Nanobody design against a SnoaL-like domain protein

Target, a SnoaL-like domain protein from Bacillota: MTHTDIAKALVGTFVSGDVAVAEASALPSYKQHNLNFGDCRDAFVAAVKGLQEAPVKTTLKTVRSFEDGEYVVLHSIVNFAGSGDQVALDVFRFEDDKIAEHWDNVANVVAPNPSGHT

Starting nanobody, numbered sequentially along the chain: QVQLQESGGGLVQAGGSLRLSCAASGSISDFETLGWYRQAPGKQRELVAVIVGESTLYADSVKGRFTISRDNAKNTVYLQMDSLRPEDTAVYYCNARESPYVPEAYWGQGTQVTVSS

Here is the predicted structure of the unmutated complex.
């Protein structure tokens, strides 16, 4: 599951701050579909750098992953710089073992919640 | 906790080869991320190669010339460096991280590689 490892490495840079790993994992022309992020790899790298400057560290745990063809889906719990836990589903499309495109859906974790689950 | 020690650096002519070793004080079998970074004088530390799980990533500048590998039985990470160029001159550092999701990594003290023309 080589593409899954690369997707995990990319999202892991939100925690590690290792922008060089992000630059090795994604195409410069990386297409971003998250409404809160700029397009291209440079915008992702800028976000990683911004999180490194925050006084509270980002945490991330991948609950599960799926891979099919050139696509990877990560199901994660993330807390960006202490802003609160979020459930994230991230879809990555690969070209030649580099991440070319990203979509996501994110929901805030609230407690209590109607189902009792996150 | 693990301590990392690099060896195998030295002076080599351009076009030559070197193999760097990074010996760990304990088991590396549970480490998902193992890597080599380098730093030339006056420059920022940059990625050379990293193992993440079963995958490898290389900086574009070294792809096709350098190969990273691990030997869990020997608790050692290697960097095979072929077709060396003067711009590869740097201190090379070994790095280990238990997963891509932990903030801190273990670093070695570095080994100097000097490539003469």
């Amino acid at each position: 599951m080589t593409h899954t490892d690369i997707a995990k490495a990319l999202v892991g840079t939100f925690v590690s701050g290792d922008v060089a790993v992000a630059e090795a994992s994604a195409l410069p022309s990386y297409k971003q579909h998250n409404l809160n992020f700029g397009d291209c790899r440079d915008a992702f790298v800028a976000a990683v750098k911004g999180l490194q400057e925050a006084p509270v560290k980002t945490t991330l745990k991948t609950v599960r992953s799926f891979e099919d063809g050139e696509y990877v889906v990560l199901h994660s719990i993330v807390n960006f710089a202490g802003s609160g836990d979020q459930v994230a589903l991230d879809v990555f499309r690969f070209e030649d073992d580099k991440i070319a495109e990203h979509w996501d859906n994110v929901a805030n974790v609230v407690a209590p919640n109607p189902s009792g689950h996150t | 906790q693990v301590q990392l020690q690099e060896s195998g650096g030295g002076l080599v002519q351009a076009g030559g080869s070197l193999r760097l070793s990074c010996a760990a004080s304990g088991s590396i079998s549970d480490f998902e991320t193992l890597g080599w970074y380098r730093q030339a004088p006056g420059k920022q530390r940059e990625l050379v190669a990293v193992i993440v799980g079963e995958s490898t990533l290389y900086a574009d500048s070294v792809k096709g010339r350098f190969t990273i590998s691990r030997d869990n039985a020997k608790n050692t990470v290697y960097l095979q460096m072929d077709s060396l160029r003067p711009e590869d001159t740097a201190v090379y550092y070994c790095n280990a991280r238990e997963s891509p999701y932990v903030p801190e990594a273990y670093w070695g003290q570095g080994t100097q590689v000097t490539v003469s023309s």

All structures and binding changes described here are computed predictions, not lab measurements.

Trial 1. Y101->R edits CDR3 of the starting design, the first incumbent. The tyrosine lies against the target's K8, V11 and G12 on a helix and L60 and T62 on a strand, and hydrogen-bonds to T62. The result is a large predicted loss. The variant has no reliable placement on the target, probably because a flexible, charged chain is a poor substitute for a flat ring on this largely nonpolar patch beside a lysine.

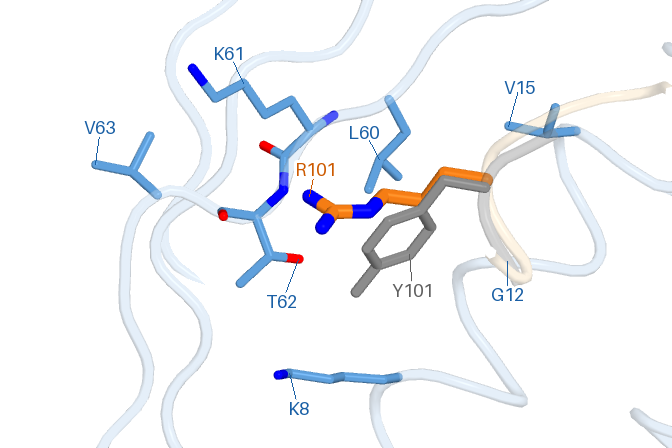
Y101->R overlaid on the earlier design's pose, with the old side chain in gray, the new one in orange and target residues, including K8, L60 and T62, in blue. Throughout, dashed lines are the polar contacts of just the one model drawn; the text goes by what most predictions agree on, which may be fewer bonds.

Trial 2. Y58->H replaces a CDR2 tyrosine that only grazes the target's A24. Predicted binding is essentially unchanged, and the incumbent stays. Histidine makes the same faint contact, which suggests that the position is peripheral.

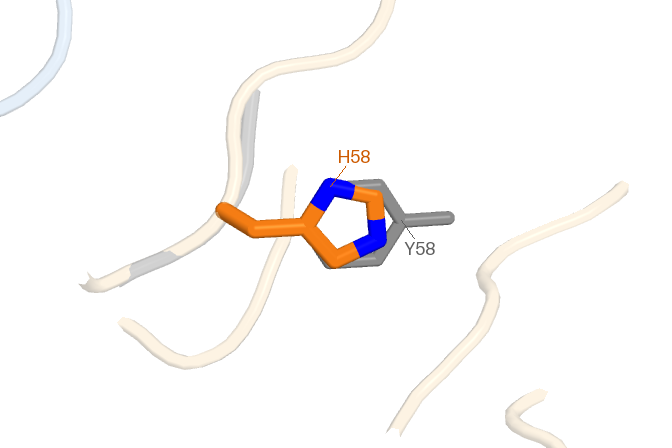
Y58->H, with no target residue near enough to be drawn.

Trial 3. R97->Y changes a CDR3 arginine in marginal contact with the target's S16 and D18. A large predicted loss follows, and no dependable binding pose emerges. So light a contact hardly explains this. The arginine may offer a favorable charge near D18, or help hold CDR3 in shape.

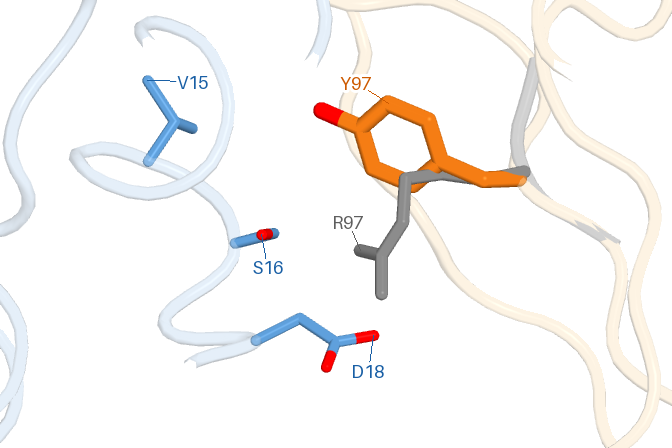
R97->Y overlaid on the earlier pose, with target residues V15, S16 and D18.

Trial 4. R97->F puts a purely hydrophobic ring in place of the same arginine, next to the target's S16 and D18. This too is a large predicted loss, with the binder's position left uncertain. The ring fails with or without a hydroxyl, so the likelier problem is its shape or the removal of arginine.

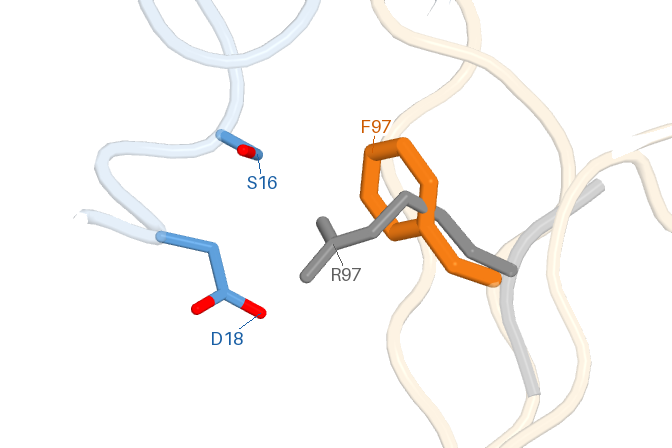
R97->F overlaid on the earlier pose, with target residues S16 and D18.

Trial 5. Y101->H substitutes a smaller ring for the tyrosine that spans the target's helix and strand and hydrogen-bonds to T62. It gives a predicted loss, though a milder one than arginine did. Histidine still rests on the target's L60 and T62 and forms a hydrogen bond to the backbone of K8. However, it gives up the packing against K8, V11 and G12 and the bond to T62, so it seems too small to fill the site.

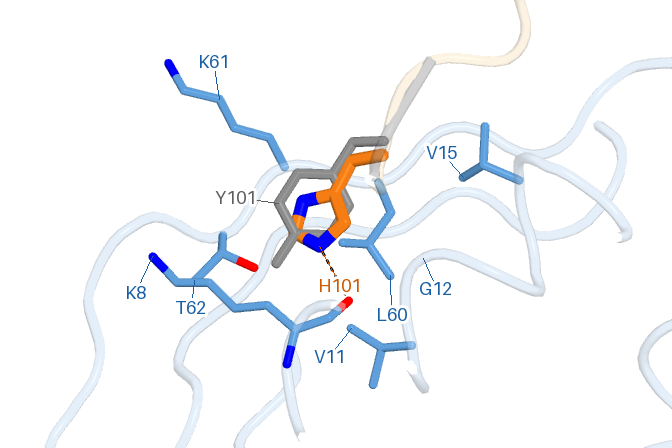
Y101->H among target residues K8, V11, G12, L60 and T62.

Trial 6. L57->R alters a CDR2 leucine that sits against I6 on the target's first helix. The edit brings a large predicted loss, and the complex cannot be modelled with confidence. Leucine against isoleucine is a good hydrophobic match, and a charged group would probably be costly to bury there.

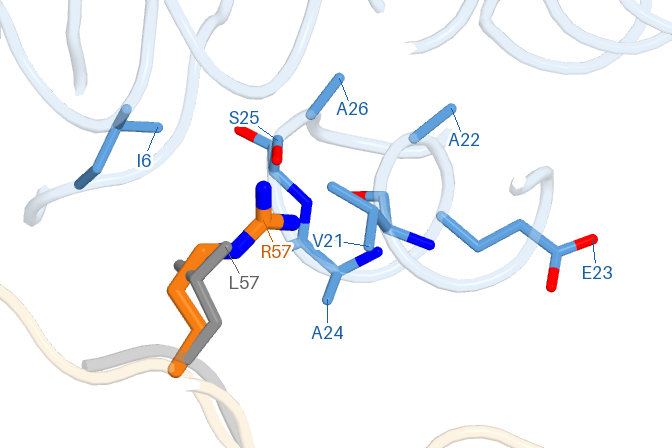
L57->R overlaid on the earlier pose, with target residues including I6, V21, A24 and S25.

Trial 7. G53->I + S55->E changes two CDR2 residues. The glycine just brushes the target's D5, while the serine lies against D5 and hydrogen-bonds to it and to the backbone of the target's T2. Together the edits produce a large predicted loss, with no trustworthy pose. Glutamate could repel D5, and isoleucine could crowd the loop or strain a turn that needs glycine, but the two effects cannot be separated.

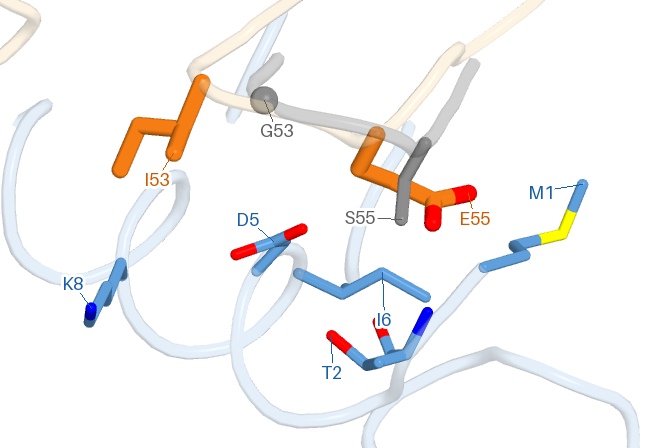
G53->I + S55->E, with target residues M1, T2, D5, I6 and K8.

Trial 8. P100->V replaces a CDR3 proline that leans on the target's K8. This is a predicted gain, and the variant becomes the incumbent. Valine keeps the K8 contact and also reaches the target's A9. In CDR2, V52 now packs against the target's D5, and S55 against its M1. A branched nonpolar side chain appears to cover this helix face better, and removing proline may let the binder settle a little differently.

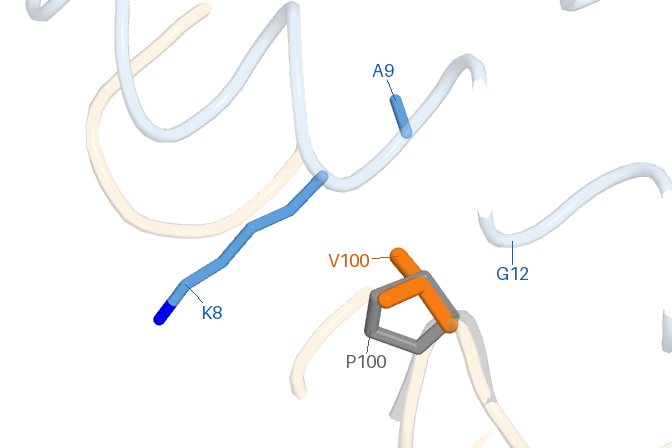
P100->V beside target residues K8, A9 and G12.

Trial 9. Y101->I, made on the new incumbent, puts an aliphatic side chain where tyrosine covers the target's K8, V11, G12, L60 and T62. The outcome is a large predicted loss. Isoleucine retains only the L60 contact and cannot hydrogen-bond to T62. Hydrophobicity alone is apparently not enough, and the site seems to need the reach and flat face of a ring.

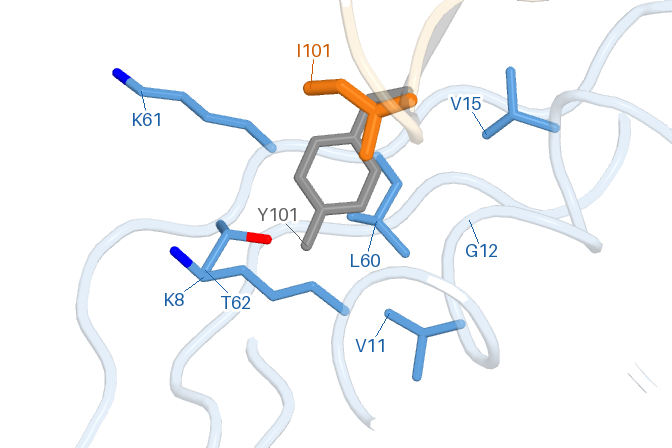
Y101->I with target residues including K8, V11, G12, L60 and T62.

Trial 10. T56->S removes a methyl group from a CDR2 residue in slight contact with the target's M1. The prediction shows no real change, so the edit is not kept. Serine touches M1 just as lightly. The binder's L57 loses its contact with the target's A24, and V100 its contact with A9, at no evident cost. The A9 contact may therefore be only part of the story in trial 8.

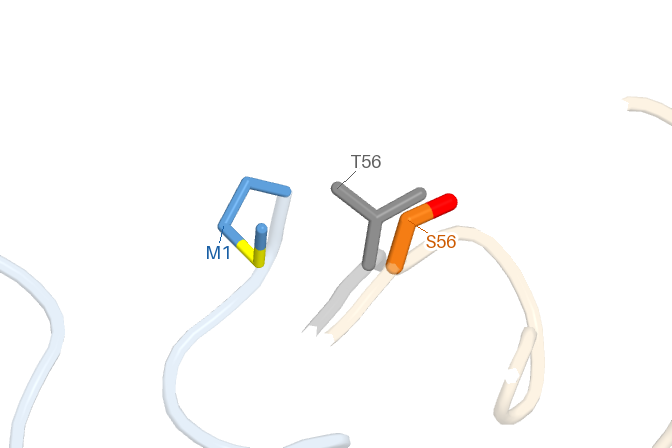
T56->S next to the target's M1.

Trial 11. V52->E places an acid in CDR2 where valine nestles against the target's D5 and A9. A large loss is predicted, and the binder no longer finds a convincing pose. The likely cause is a carboxylate forced close to the negative charge of D5, in place of a small nonpolar group suited to A9.

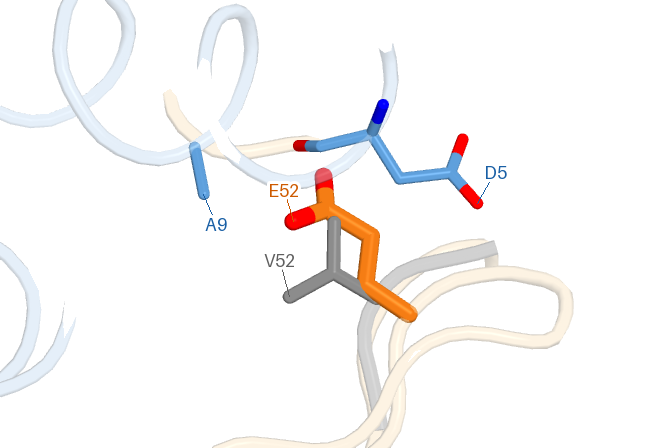
V52->E overlaid on the earlier pose, with target residues D5 and A9.

Trial 12. R97->N tries a short, neutral, polar residue in place of the arginine that skims the target's S16 and D18. Again there is a large predicted loss, with no reliable pose. Since asparagine fares as poorly as the two rings, bulk alone cannot be the explanation. All three remove arginine's charge and length, which probably matter more than its sparse contacts suggest.

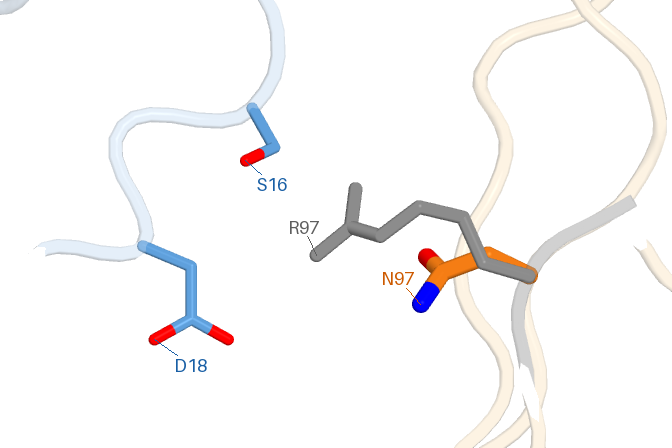
R97->N overlaid on the earlier pose, with target residues S16 and D18.

Trial 13. T56->P introduces a rigid ring at the CDR2 threonine on the fringe of the target's M1. Predicted binding holds about level, and the incumbent stays. Proline packs more fully against M1, but the binder's S55 loses its backbone hydrogen bond to the target's D5, and V100 slips off A9. These changes may cancel, or may simply matter little.

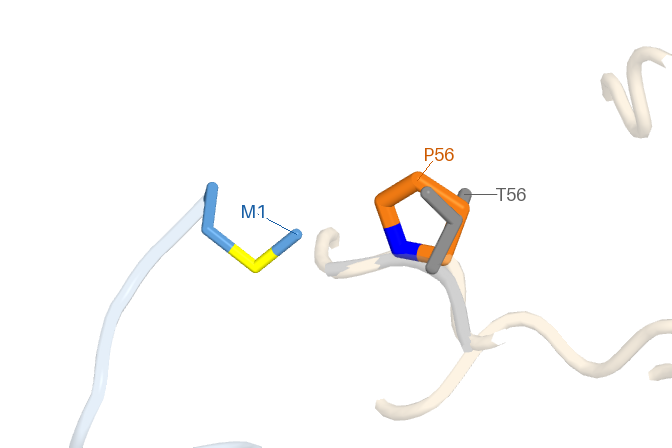
T56->P next to the target's M1.

Trial 14. S55->A removes the hydroxyl from a CDR2 serine that touches the target's M1 and D5 and hydrogen-bonds to D5 and the T2 backbone. The edit yields a predicted gain and is carried forward with V100. Alanine makes none of those hydrogen bonds and instead tucks against the target's T2 and I6. Polar bonds near the surface compete with water and may have been worth little, whereas a methyl group plausibly extends the nonpolar contact around I6.

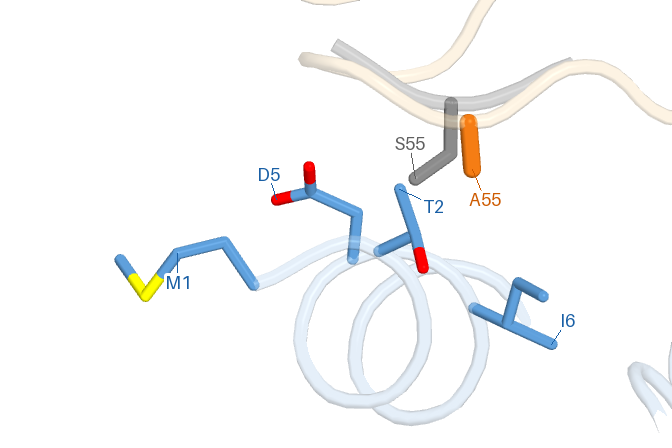
S55->A with target residues M1, T2, D5 and I6.

Trial 15. L57->V + V100->G shrinks two nonpolar side chains. In CDR2 the leucine contacts the target's I6 and A24, and in CDR3 the valine contacts its K8 and A9. The pair causes a large predicted loss, leaving the binding mode unresolved. Valine may be too short to bridge two helices, and glycine both removes packing and loosens the loop. Neither edit is tested alone, so either could be responsible.

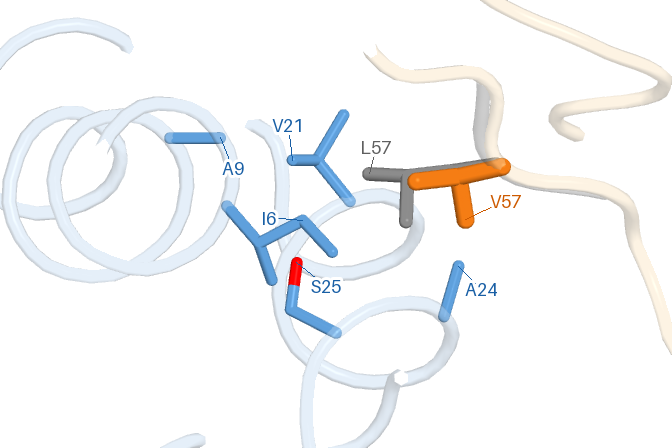
L57->V overlaid on the earlier pose, with target residues I6, A9, V21, A24 and S25.

Trial 16. Y101->W enlarges the CDR3 ring, which in this incumbent covers the target's K8, V11, G12, L60, K61 and T62 and hydrogen-bonds to T62. It comes out as a predicted loss. Tryptophan touches all the same residues but lacks the hydrogen bond, and the binder's V52 loses contact with the target's D5. Both replacement rings do less harm than arginine or isoleucine, which suggests that aromatic shape matters and that tyrosine adds the best fit and a well-placed hydroxyl.

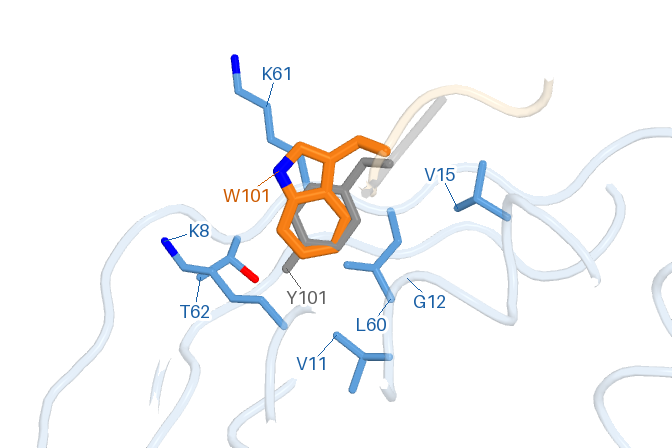
Y101->W among target residues including K8, V11, G12, L60, K61 and T62.

Trial 17. Y58->M swaps the CDR2 tyrosine at the edge of the target's A24 for a flexible nonpolar chain. The predicted effect is neutral, and the incumbent is retained. Methionine has no consistent contact with the target. The binder's framework residue L47 picks up the target's A24, while Y101 loses K61. As with histidine, the position appears to contribute little directly.

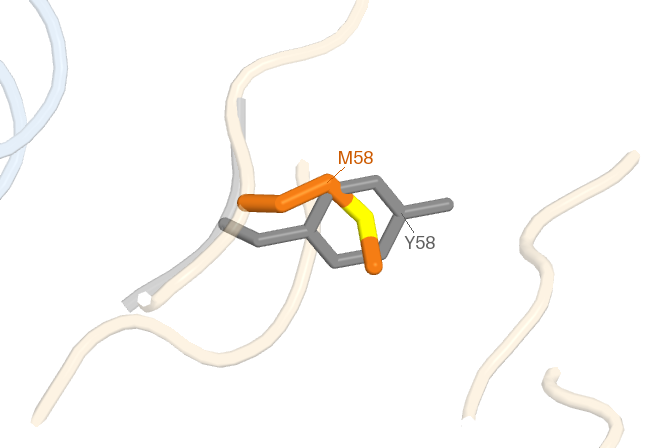
Y58->M, with no target residue within drawing range.

Trial 18. T33->S + Y58->M combines an edit to a CDR1 threonine, which has no lasting target contact, with the edit to the tyrosine grazing the target's A24. The result is a predicted gain, and both edits enter the incumbent. Serine makes no stable contact either, and methionine only brushes A24. The binder's L47 gains the target's A24, while V52 loses D5 and Y101 loses K61. Because Y58->M alone was neutral, the gain seems to need T33->S, by itself or in combination. The contacts do not explain it, though a subtle shift in the loops is possible.

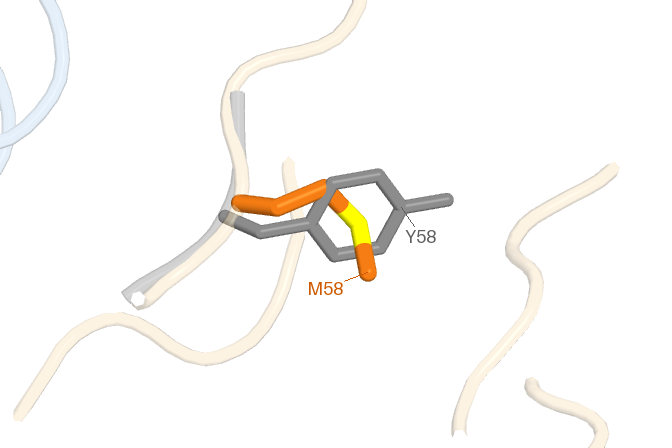
The Y58->M edit of this pair, with no target residue close enough to show.

Trial 19. V52->R + L57->R puts two long, charged side chains into CDR2, where valine meets the target's A9 and leucine its I6 and A24. This gives a large predicted loss and no credible pose. L57->R was already very damaging alone in trial 6 and could account for the result, so the effect of V52->R is unknown. Any attraction to the target's D5 is evidently too little to rescue the pair.

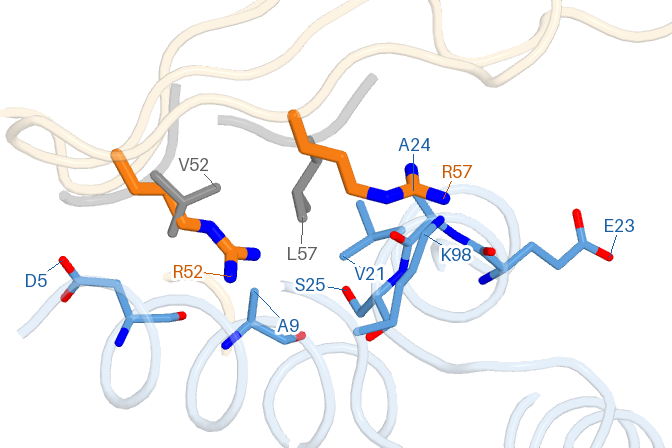
V52->R + L57->R overlaid on the earlier pose, with target residues including D5, A9, V21 and A24.

The best design overall is the incumbent from trial 18, which carries T33->S + S55->A + Y58->M + P100->V. It shows a large predicted gain over the starting nanobody, and its interface is modelled with confidence.

Final nanobody: QVQLQESGGGLVQAGGSLRLSCAASGSISDFESLGWYRQAPGKQRELVAVIVGEATLMADSVKGRFTISRDNAKNTVYLQMDSLRPEDTAVYYCNARESVYVPEAYWGQGTQVTVSS

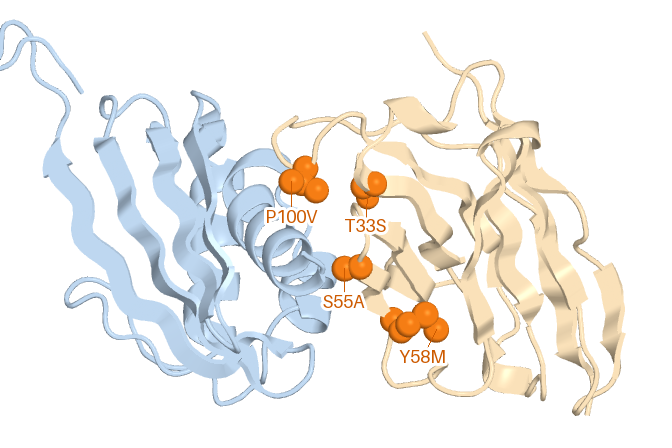
The whole final complex, with the target in pale blue, the binder in pale orange and the side chains that differ from the start as orange spheres.

The predictions favor a binder that lays close-fitting, mostly nonpolar side chains along the target's first helix and the surfaces beside it. In CDR3, position 101 is best as tyrosine, bridging the target's K8, V11 and G12 to L60 and T62 and hydrogen-bonding to T62. Position 100 prefers valine to proline against the target's K8 and A9. Arginine is favored at 97, near the target's S16 and D18, despite its light contact. In CDR2, the favored residues are valine at 52 against the target's A9, alanine at 55 against T2 and I6, and leucine at 57 across I6 and A24.

Several other binder contacts are present but untested. Y37 hydrogen-bonds to the target's D18, L47 covers its A20, V21 and A24, D60 forms a salt bridge with its K98, and P103 rests on its V15. The binder's E32 and E54 both sit near the like charge of the target's D5, although E54 also makes a backbone hydrogen bond to it. Binder positions 56 and 58 tolerate the substitutions tried, and serine at 33 is favored in the company of M58.

The predictions argue against replacing the binder's Y101 or R97, placing an acid at 52 beside the target's D5, or putting arginine into the hydrophobic contact at 57. They also disfavor shrinking 57 and 100 together, and pairing a bulky residue at 53 with an acid at 55. Snug packing can be worth more than hydrogen bonds here, as position 55 suggests, while the bond from Y101 to the target's T62 looks worth keeping.